# Minibinder side chains at the sheet of a DUF4440 protein

Target, a DUF4440 domain-containing protein from Ditylenchus destructor, possibly one domain of it: MPLSQTEIDSLINDFIEKFDQGMAKHDAKALAELYHPHATFVTTGVKCDYGREAILKALKLFLESVPPLFKMHPELNVEAGNGEYLITRGYYTWKDATKRPYEIIFKKGSDGKYLAYHDEMGV

Starting design, a 94-residue minibinder: NEYDDAEILFGKSFEDEETGDVYLARILRLESGKLAMRLINIEVDGEPKDKLSDSAKKQLEKVIEEAAEDLKDEVSEEEFEKVYEEFKKEYGLN

The two are predicted to dock like this:
């Protein structure tokens, strides 16, 4: 059965809520647990971090460098691959009102939970 | 499990504006030390089953060009071009 739009939005909003809370609490470990073991975290045009260990290190550095008022704002949420993936696109803000684009592709795990599989954040 | 132990050096998603298909392109360093290029069709969770549209081919070429620039200090031009030539044959790129 395909997911309804309401179900898609709910799953993605749950991720966003956890991500925003993790950022606000400076909890890089909680943030890293939202990513698939084979995930990529891309700062567009700067670097690609692969896997939870590298992503944890990148998140720790991000949190130390700038005190965040981080907030994600989704603009498009879709299902792909008959529920194997979810995709969210939108913008985030973190230190000023500048809207920076993001795209996250989630992959469904064997337990039915979605983890971030490819996270691309514009600067 | 050649991809499970690989290091991903570059990743970029793109959407084919003609078809709406979403692809994830990755460049990997395999456990063997060999460089590889992979294209994942998000709709199928694997490699594309049909020929890529002309639009997707153009977008993919731009993505690989971006990867070459991003990896220029990590991968030799000779190694990158060798792997890219094999990738071109697989996906019908010029």
């Amino acid at each position: 059965m395909p997911l309804s739009q309401t179900e898609i939005d709910s799953l993605i909003n749950d991720f966003i809520e956890k991500f925003d809370q993790g950022m606000a609490k400076h909890d890089a470990k909680a943030l890293a647990e939202l990513y698939h073991p084979h995930a990529t975290f891309v700062t567009t045009g700067v670097k690609c971090d692969y896997g939870r260990e590298a992503i944890l290190k990148a998140l720790k550095l991000f949190l130390e460098s700038v005190p965040p008022l981080f907030k994600m704002h989704p603009e498009l949420n879709v299902e792909a691959g008959n529920g194997e993936y979810l995709i969210t696109r939108g913008y985030y803000t973190w230190k000023d009102a500048t809207k920076r684009p993001y795209e996250i592709i989630f992959k469904k795990g064997s337990d039915g939970k979605y983890l971030a599989y490819h996270d691309e954040m514009g600067v | 499990n050649e991809y499970d132990d690989a290091e991903i050096l570059f990743g970029k998603s793109f959407e084919d504006e003609e078809t709406g298909d979403v692809y994830l392109a990755r460049i990997l360093r395999l456990e063997s030390g060999k460089l590889a290029m992979r294209l994942i069709n998000i709709e199928v969770d694997g490699e594309p089953k049909d020929k890529l549209s002309d639009s997707a081919k153009k977008q993919l070429e731009k993505v690989i060009e971006e990867a070459a620039e991003d990896l220029k200090d990590e991968v030799s031009e000779e190694e990158f071009e060798k792997v890219y030539e094999e990738f071109k044959k697989e996906y019908g790129l010029n």

The site lay mostly on the target's strands, with hydrophobic residues such as Y50, Y85, I87 and I105 near the charged E84, R89, E103, K107 and E120. The binder met it mainly with its first two strands and a loop containing positions 42 to 45.

All structures and binding effects here are computed, and confirming them would take experiments. Each design made replacements in the running best, initially the starting design, and was compared with it.

## Strand 1 and the loop facing target Y85

The first design was G11K/E43W. Binder G11, in strand 1, lightly touched target V42, C48 and H118, while loop residue E43 packed against target A80 and hydrogen-bonded to the G81 backbone. On a quick pass, the pair seemed to hurt predicted binding badly. No reliable pose emerged. Both replacements added bulk, but their effects could not be separated here.

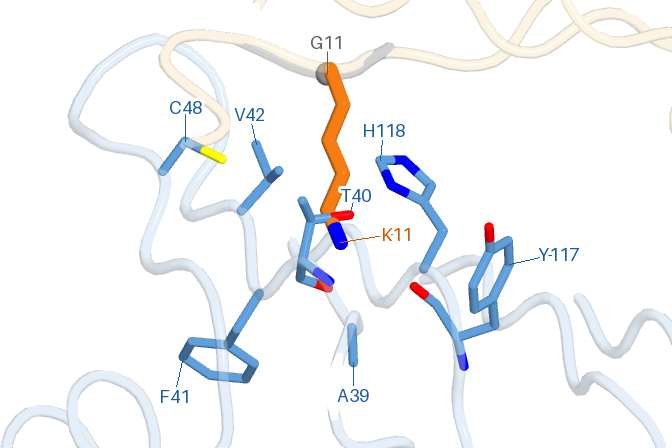
G11K on the earlier design's pose near target V42, C48 and H118, with the old side chain gray, the new one orange and target residues blue. Each close-up shows one of several predicted models, with close polar atoms joined by dashes; some don't hold up in repeat predictions, and the text doesn't count them.

In F10L/D45H, the binder's F10 had only grazed target C48. Its loop residue D45 had packed against target E84 and Y85, hydrogen-bonded to Y85 and formed a salt bridge with K107. Our model suggested that the pair greatly hindered recognition of the target. The binder's placement became uncertain. Losing the charge opposite K107 was a plausible cause, though F10L may have contributed.

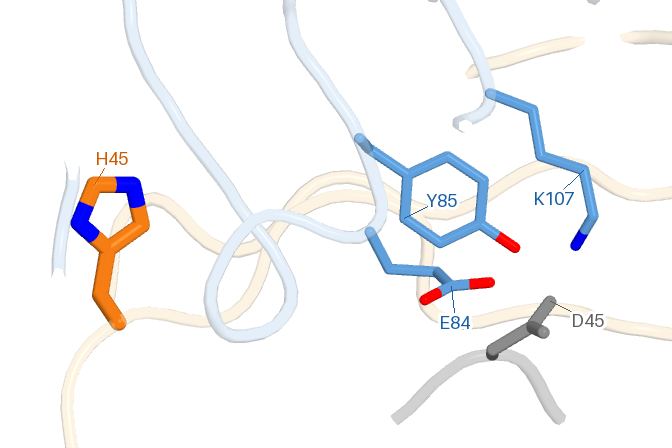
D45H laid onto the earlier design's pose, with target E84, Y85 and K107.

G11K alone replaced the glycine lying against target V42, C48 and H118. With it, the binder was expected to bind much less tightly. Again there was no dependable pose, so this replacement could have accounted for the first result without E43W. A glycine this close to the target's sheet probably left little room for a long, charged side chain.

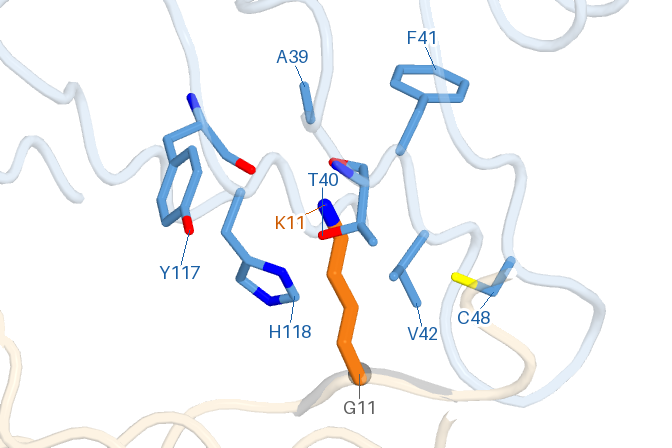
G11K laid onto the earlier design's pose, with target T40, V42, C48 and H118.

I42L changed a binder loop residue that packed against target Y85 and I105. It was predicted to make binding much tighter, and became the running best. L42 kept both partners, and binder K12 gained packing against target E120. Leucine branches farther from the backbone than isoleucine, which may have seated it better on this hydrophobic patch, though the contacts alone did not explain so large a gain.

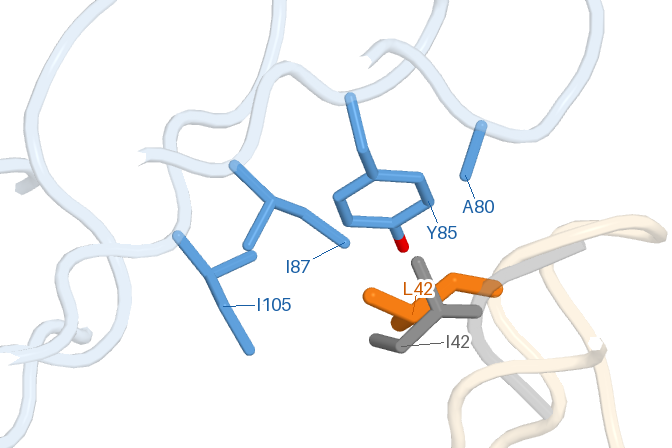
I42L with target A80, Y85, I87 and I105.

K12R altered the strand 1 lysine that packed against target E120 and formed a salt bridge with it. For predicted binding, it was detrimental. R12 only brushed target E103 and E120, and binder D45 lost its packing against target E84. The charge was unchanged, so the broader arginine tip may have been harder to position in this design.

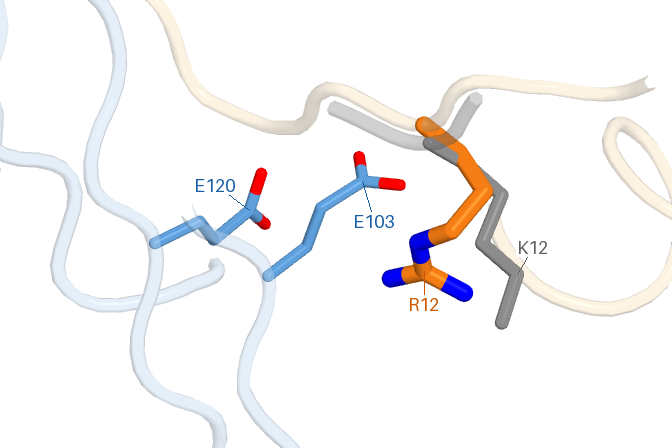
K12R near target E103 and E120, with the old binder laid onto the new pose.

## The edge at target H38 and Y50, strand 2 and the loop

D4Q/L24N changed binder D4, a loop residue in slight contact with target H38 and Y50, and L24, which packed from strand 2 against target Y117 and H118. Our model estimated that the pair sharply diminished binding. It gave no trustworthy pose. A polar asparagine probably suited those rings less than leucine did, but neither replacement was tested alone.

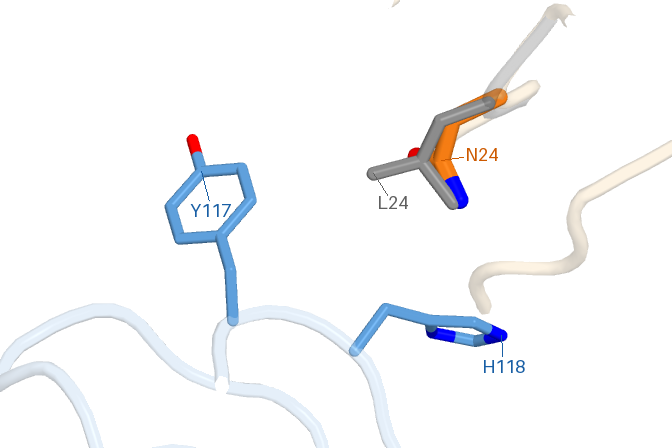
L24N laid onto the earlier design's pose, with target Y117 and H118.

E43D shortened the binder glutamate that hydrogen-bonded to the backbone of target G81. At first look, it seemed to hurt modelled binding. D43 made only faint contact with target A80 and G81. With one methylene fewer, the carboxylate probably fell short of its partner.

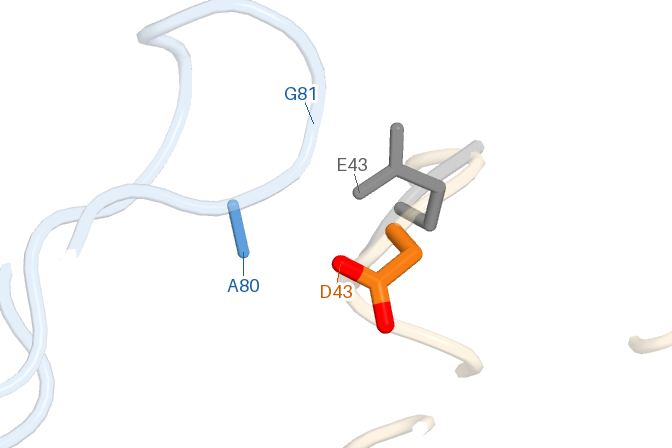
E43D with target A80 and G81.

D4N/E7Q neutralized two binder acids: D4, which skimmed target H38 and Y50, and E7, which skimmed Y50 from strand 1. The model suggested that this strongly hindered recognition. N4 kept its light contacts, Q7 had no stable one, and binder R26 lost a hydrogen bond to target T40. The acids may have helped organize this edge, but such small contact changes did not explain the drop.

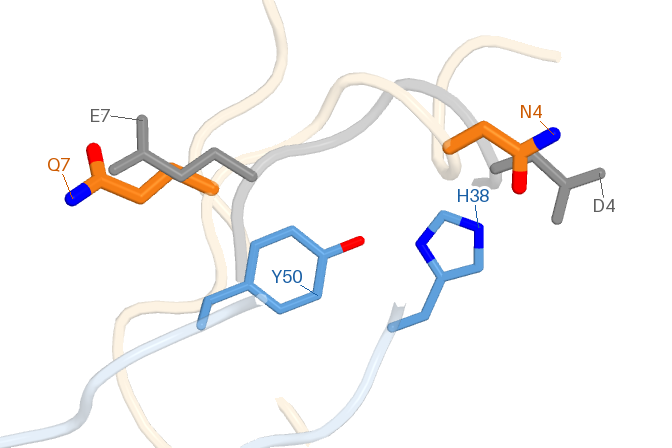
D4N/E7Q with target H38 and Y50.

D45E lengthened the binder aspartate that engaged target Y85 and K107 while resting against the like-charged E84. The binder was then expected to bind far less tightly. E45 lost the packing, the hydrogen bond and the salt bridge, yet stayed near E84. The extra reach apparently carried the acid away from its partners without relieving the repulsion.

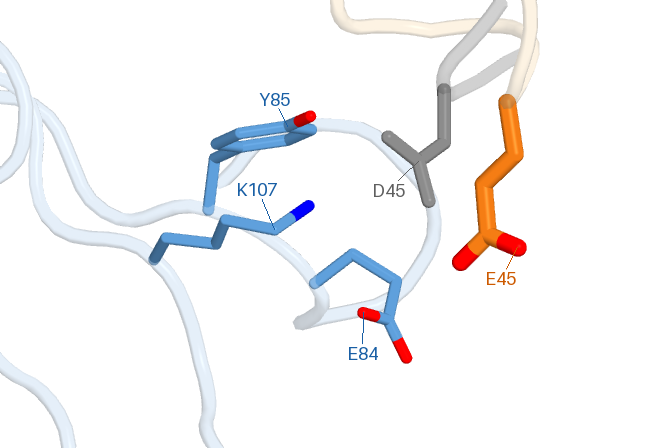
D45E with target E84, Y85 and K107.

G11V/L42V placed valine at the binder glycine beside target V42, C48 and H118, and at the leucine on target Y85 and I105. Adding the pair was predicted to make binding much weaker. The binder took a different pose, with its V11 packing on target Y85 and hydrogen-bonding to it through the backbone, and its V42 against target C48. Crowding at 11, lost reach at 42, or both may have disfavored the original arrangement.

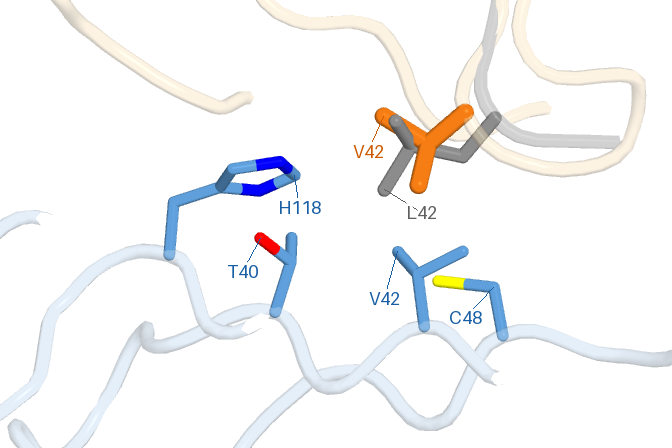
L42V near target T40, V42, C48 and H118, with the old binder laid onto the new pose.

L42A/E43D shortened two neighbors in the binder loop, one packed against target Y85 and I105, the other bonded to the G81 backbone. In the prediction, the pair was highly detrimental to binding. No pose could be assigned with confidence. E43D alone had done less harm, suggesting that removing most of the leucine's hydrophobic surface added to the loss.

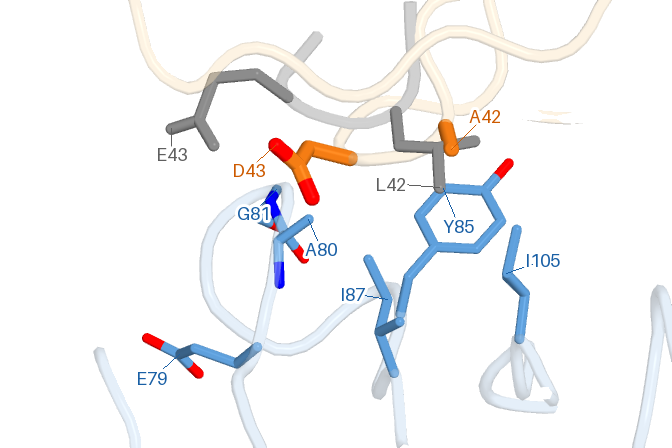
L42A/E43D laid onto the earlier design's pose, with target G81, Y85, I87 and I105.

## Around target Y50, R89 and E120

A6F enlarged a binder loop residue that had only just reached target Y50. Our model estimated a steep fall in binding. The complex had no well-defined pose. Although phenylalanine can stack against tyrosine, this position may have lacked the room or orientation for a ring.

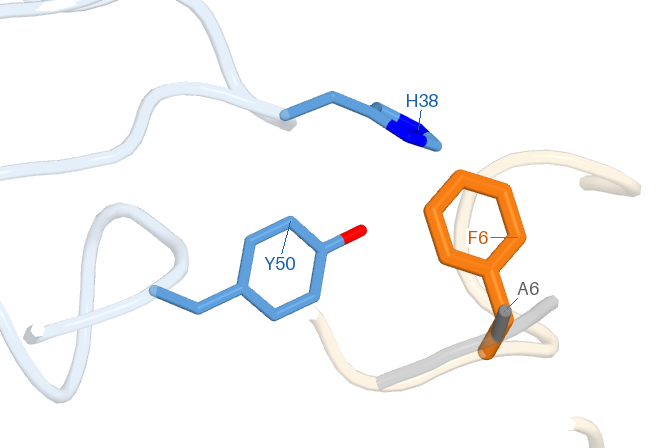
A6F laid onto the earlier design's pose, with target H38 and Y50.

I8L/E15K changed two residues of binder strand 1. I8 had packed against target T40 and Y50, and E15 had formed a salt bridge with target R89. On a quick pass, the pair seemed to hurt predicted binding severely. The binder could not be placed reliably. Lysine opposite R89 would turn attraction into repulsion, and leucine favors strands less than isoleucine, so either could have mattered.

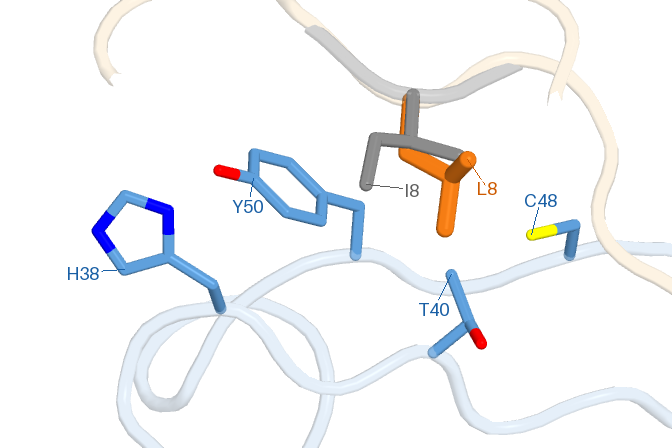
I8L laid onto the earlier design's pose, with target H38, T40, C48 and Y50.

D4E lengthened the binder aspartate at the fringe of target H38 and Y50. The model suggested much poorer recognition of the target. The pose shifted, and E4 held no consistent contact. The light original contacts offered no explanation, but since the charge was preserved, side-chain length appeared to matter.

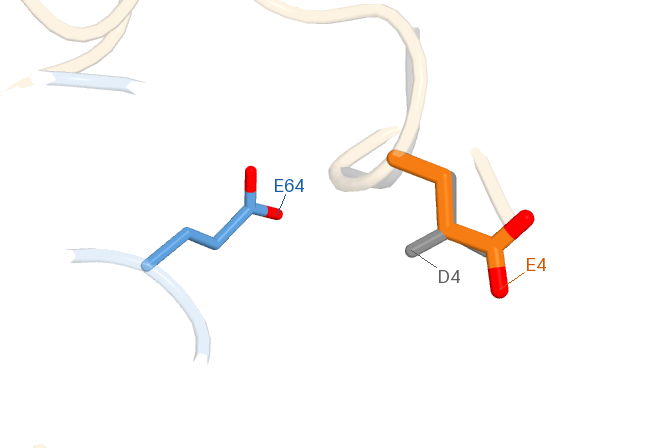
D4E with target E64, the old binder laid onto the new pose.

In S13T/R26T, binder S13 of strand 1 had hydrogen-bonded to target E103. R26, in strand 2, had hydrogen-bonded to target T40 and Y117 and to the backbones of H38 and Y117, while packing on Y117. With the pair, the binder was expected to bind about as tightly, and the running best stayed. The pose was different: T13 packed against target I87 and E103 and added a backbone hydrogen bond to E103, while T26 had no lasting contact. Gains at 13 may have offset losses at 26.

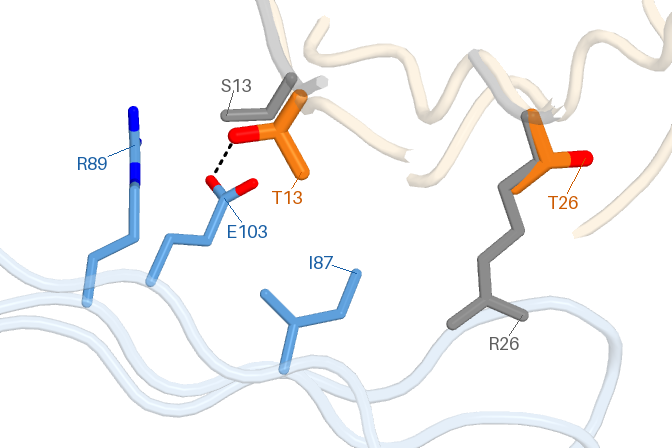
S13T/R26T near target I87, R89 and E103, with the old binder laid onto the new pose.

I8V/D70E changed the binder isoleucine on target T40 and Y50, and a helix 1 aspartate that grazed target G45. Adding both was predicted to tighten binding, and this design became the running best. V8 kept both partners, while E70 packed against target V46. Valine preserved strand-friendly branching with less bulk, and glutamate's extra methylene probably supplied reach, but neither could be credited alone.

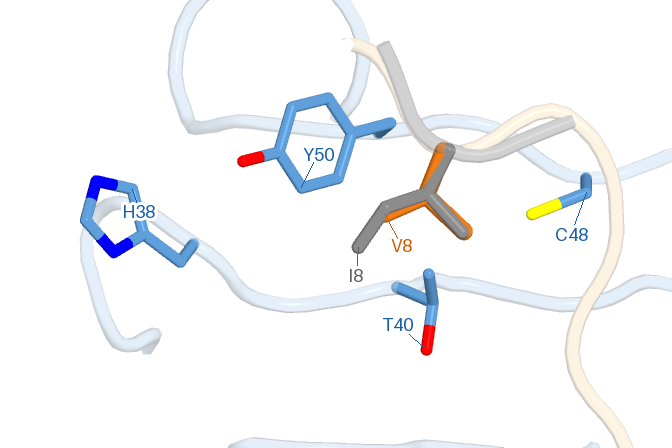
I8V with target H38, T40, C48 and Y50.

E15I/L42I replaced the binder glutamate paired with target R89 and restored isoleucine at 42. By then, L42 packed against target Y85, I87 and I105 and shared a backbone-to-backbone hydrogen bond with G81. The pair was computed to be detrimental to binding. I15 packed against R89 without a salt bridge, and I42 kept only Y85 and I105. This agreed with the earlier preference for leucine, though the lost charge may also have counted.

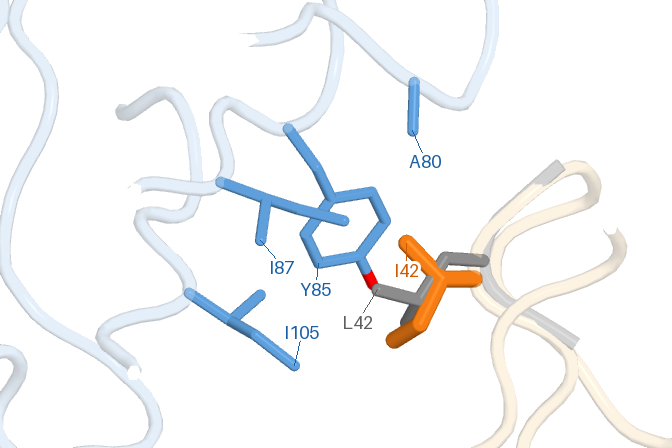
L42I with target A80, Y85, I87 and I105.

K12R/I40L changed the binder lysine paired with target E120 and a strand 3 isoleucine that lightly touched target Y85. Our model estimated essentially no change in binding, and the running best stayed. R12 kept both the packing and the salt bridge this time, while L40 remained peripheral. Arginine's fit apparently depended on its surroundings, whether I40L or the replacements adopted since its earlier test.

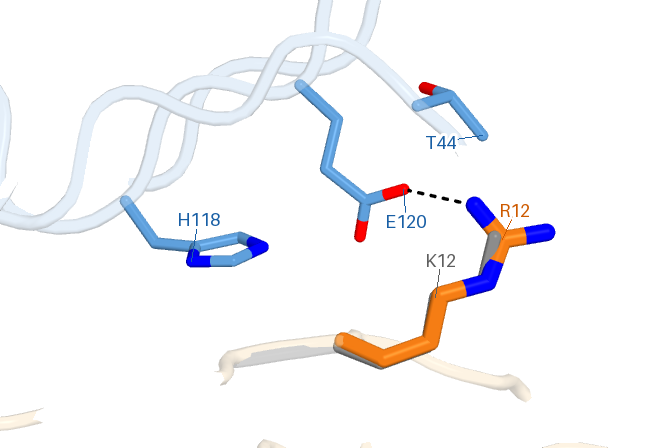
K12R with target T44, H118 and E120.

## The whole interface

The overall best design carried I8V/I42L/D70E. It had a confidently modelled interface and was predicted to bind far better than the starting design.

Final sequence: NEYDDAEVLFGKSFEDEETGDVYLARILRLESGKLAMRLINLEVDGEPKDKLSDSAKKQLEKVIEEAAEELKDEVSEEEFEKVYEEFKKEYGLN

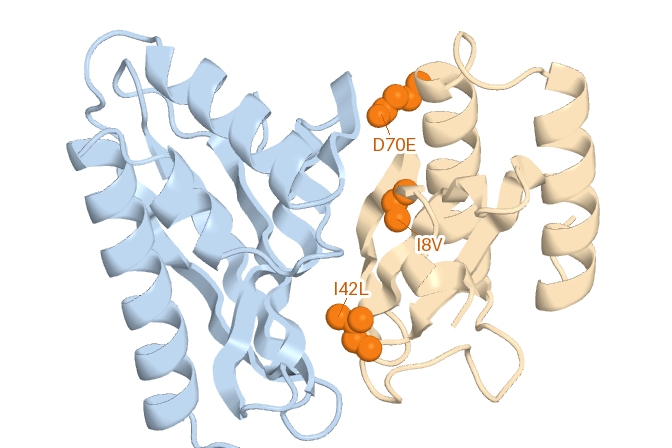
The final complex, with the target pale blue, the binder pale orange and the side chains that differ from the start as orange spheres.

The predictions favored a closely fitted binder loop: leucine at 42 on target Y85, I87 and I105, glutamate at 43 to reach the G81 backbone, and the shorter aspartate at 45 for Y85 and K107.

Along strand 1, the favored design had a small branched residue at 8 on target T40 and Y50, glycine at 11, lysine at 12 for E120, a hydroxyl at 13 for E103 and an acid at 15 for R89. In strand 2, hydrophobic V22 covered target I87 and L24 covered Y117 and H118. Binder R26 bonded to target H38 and Y117, though a different pose managed without it. Glutamate at 70 reached target V46 and was favored together with V8.

The predictions argued against bulk at binder positions 6 and 11, shortening 42 or 43, and lengthening the aspartates at 4 and 45. Even lightly contacting positions proved sensitive, and keeping a charge was often not enough when the side chain's length changed.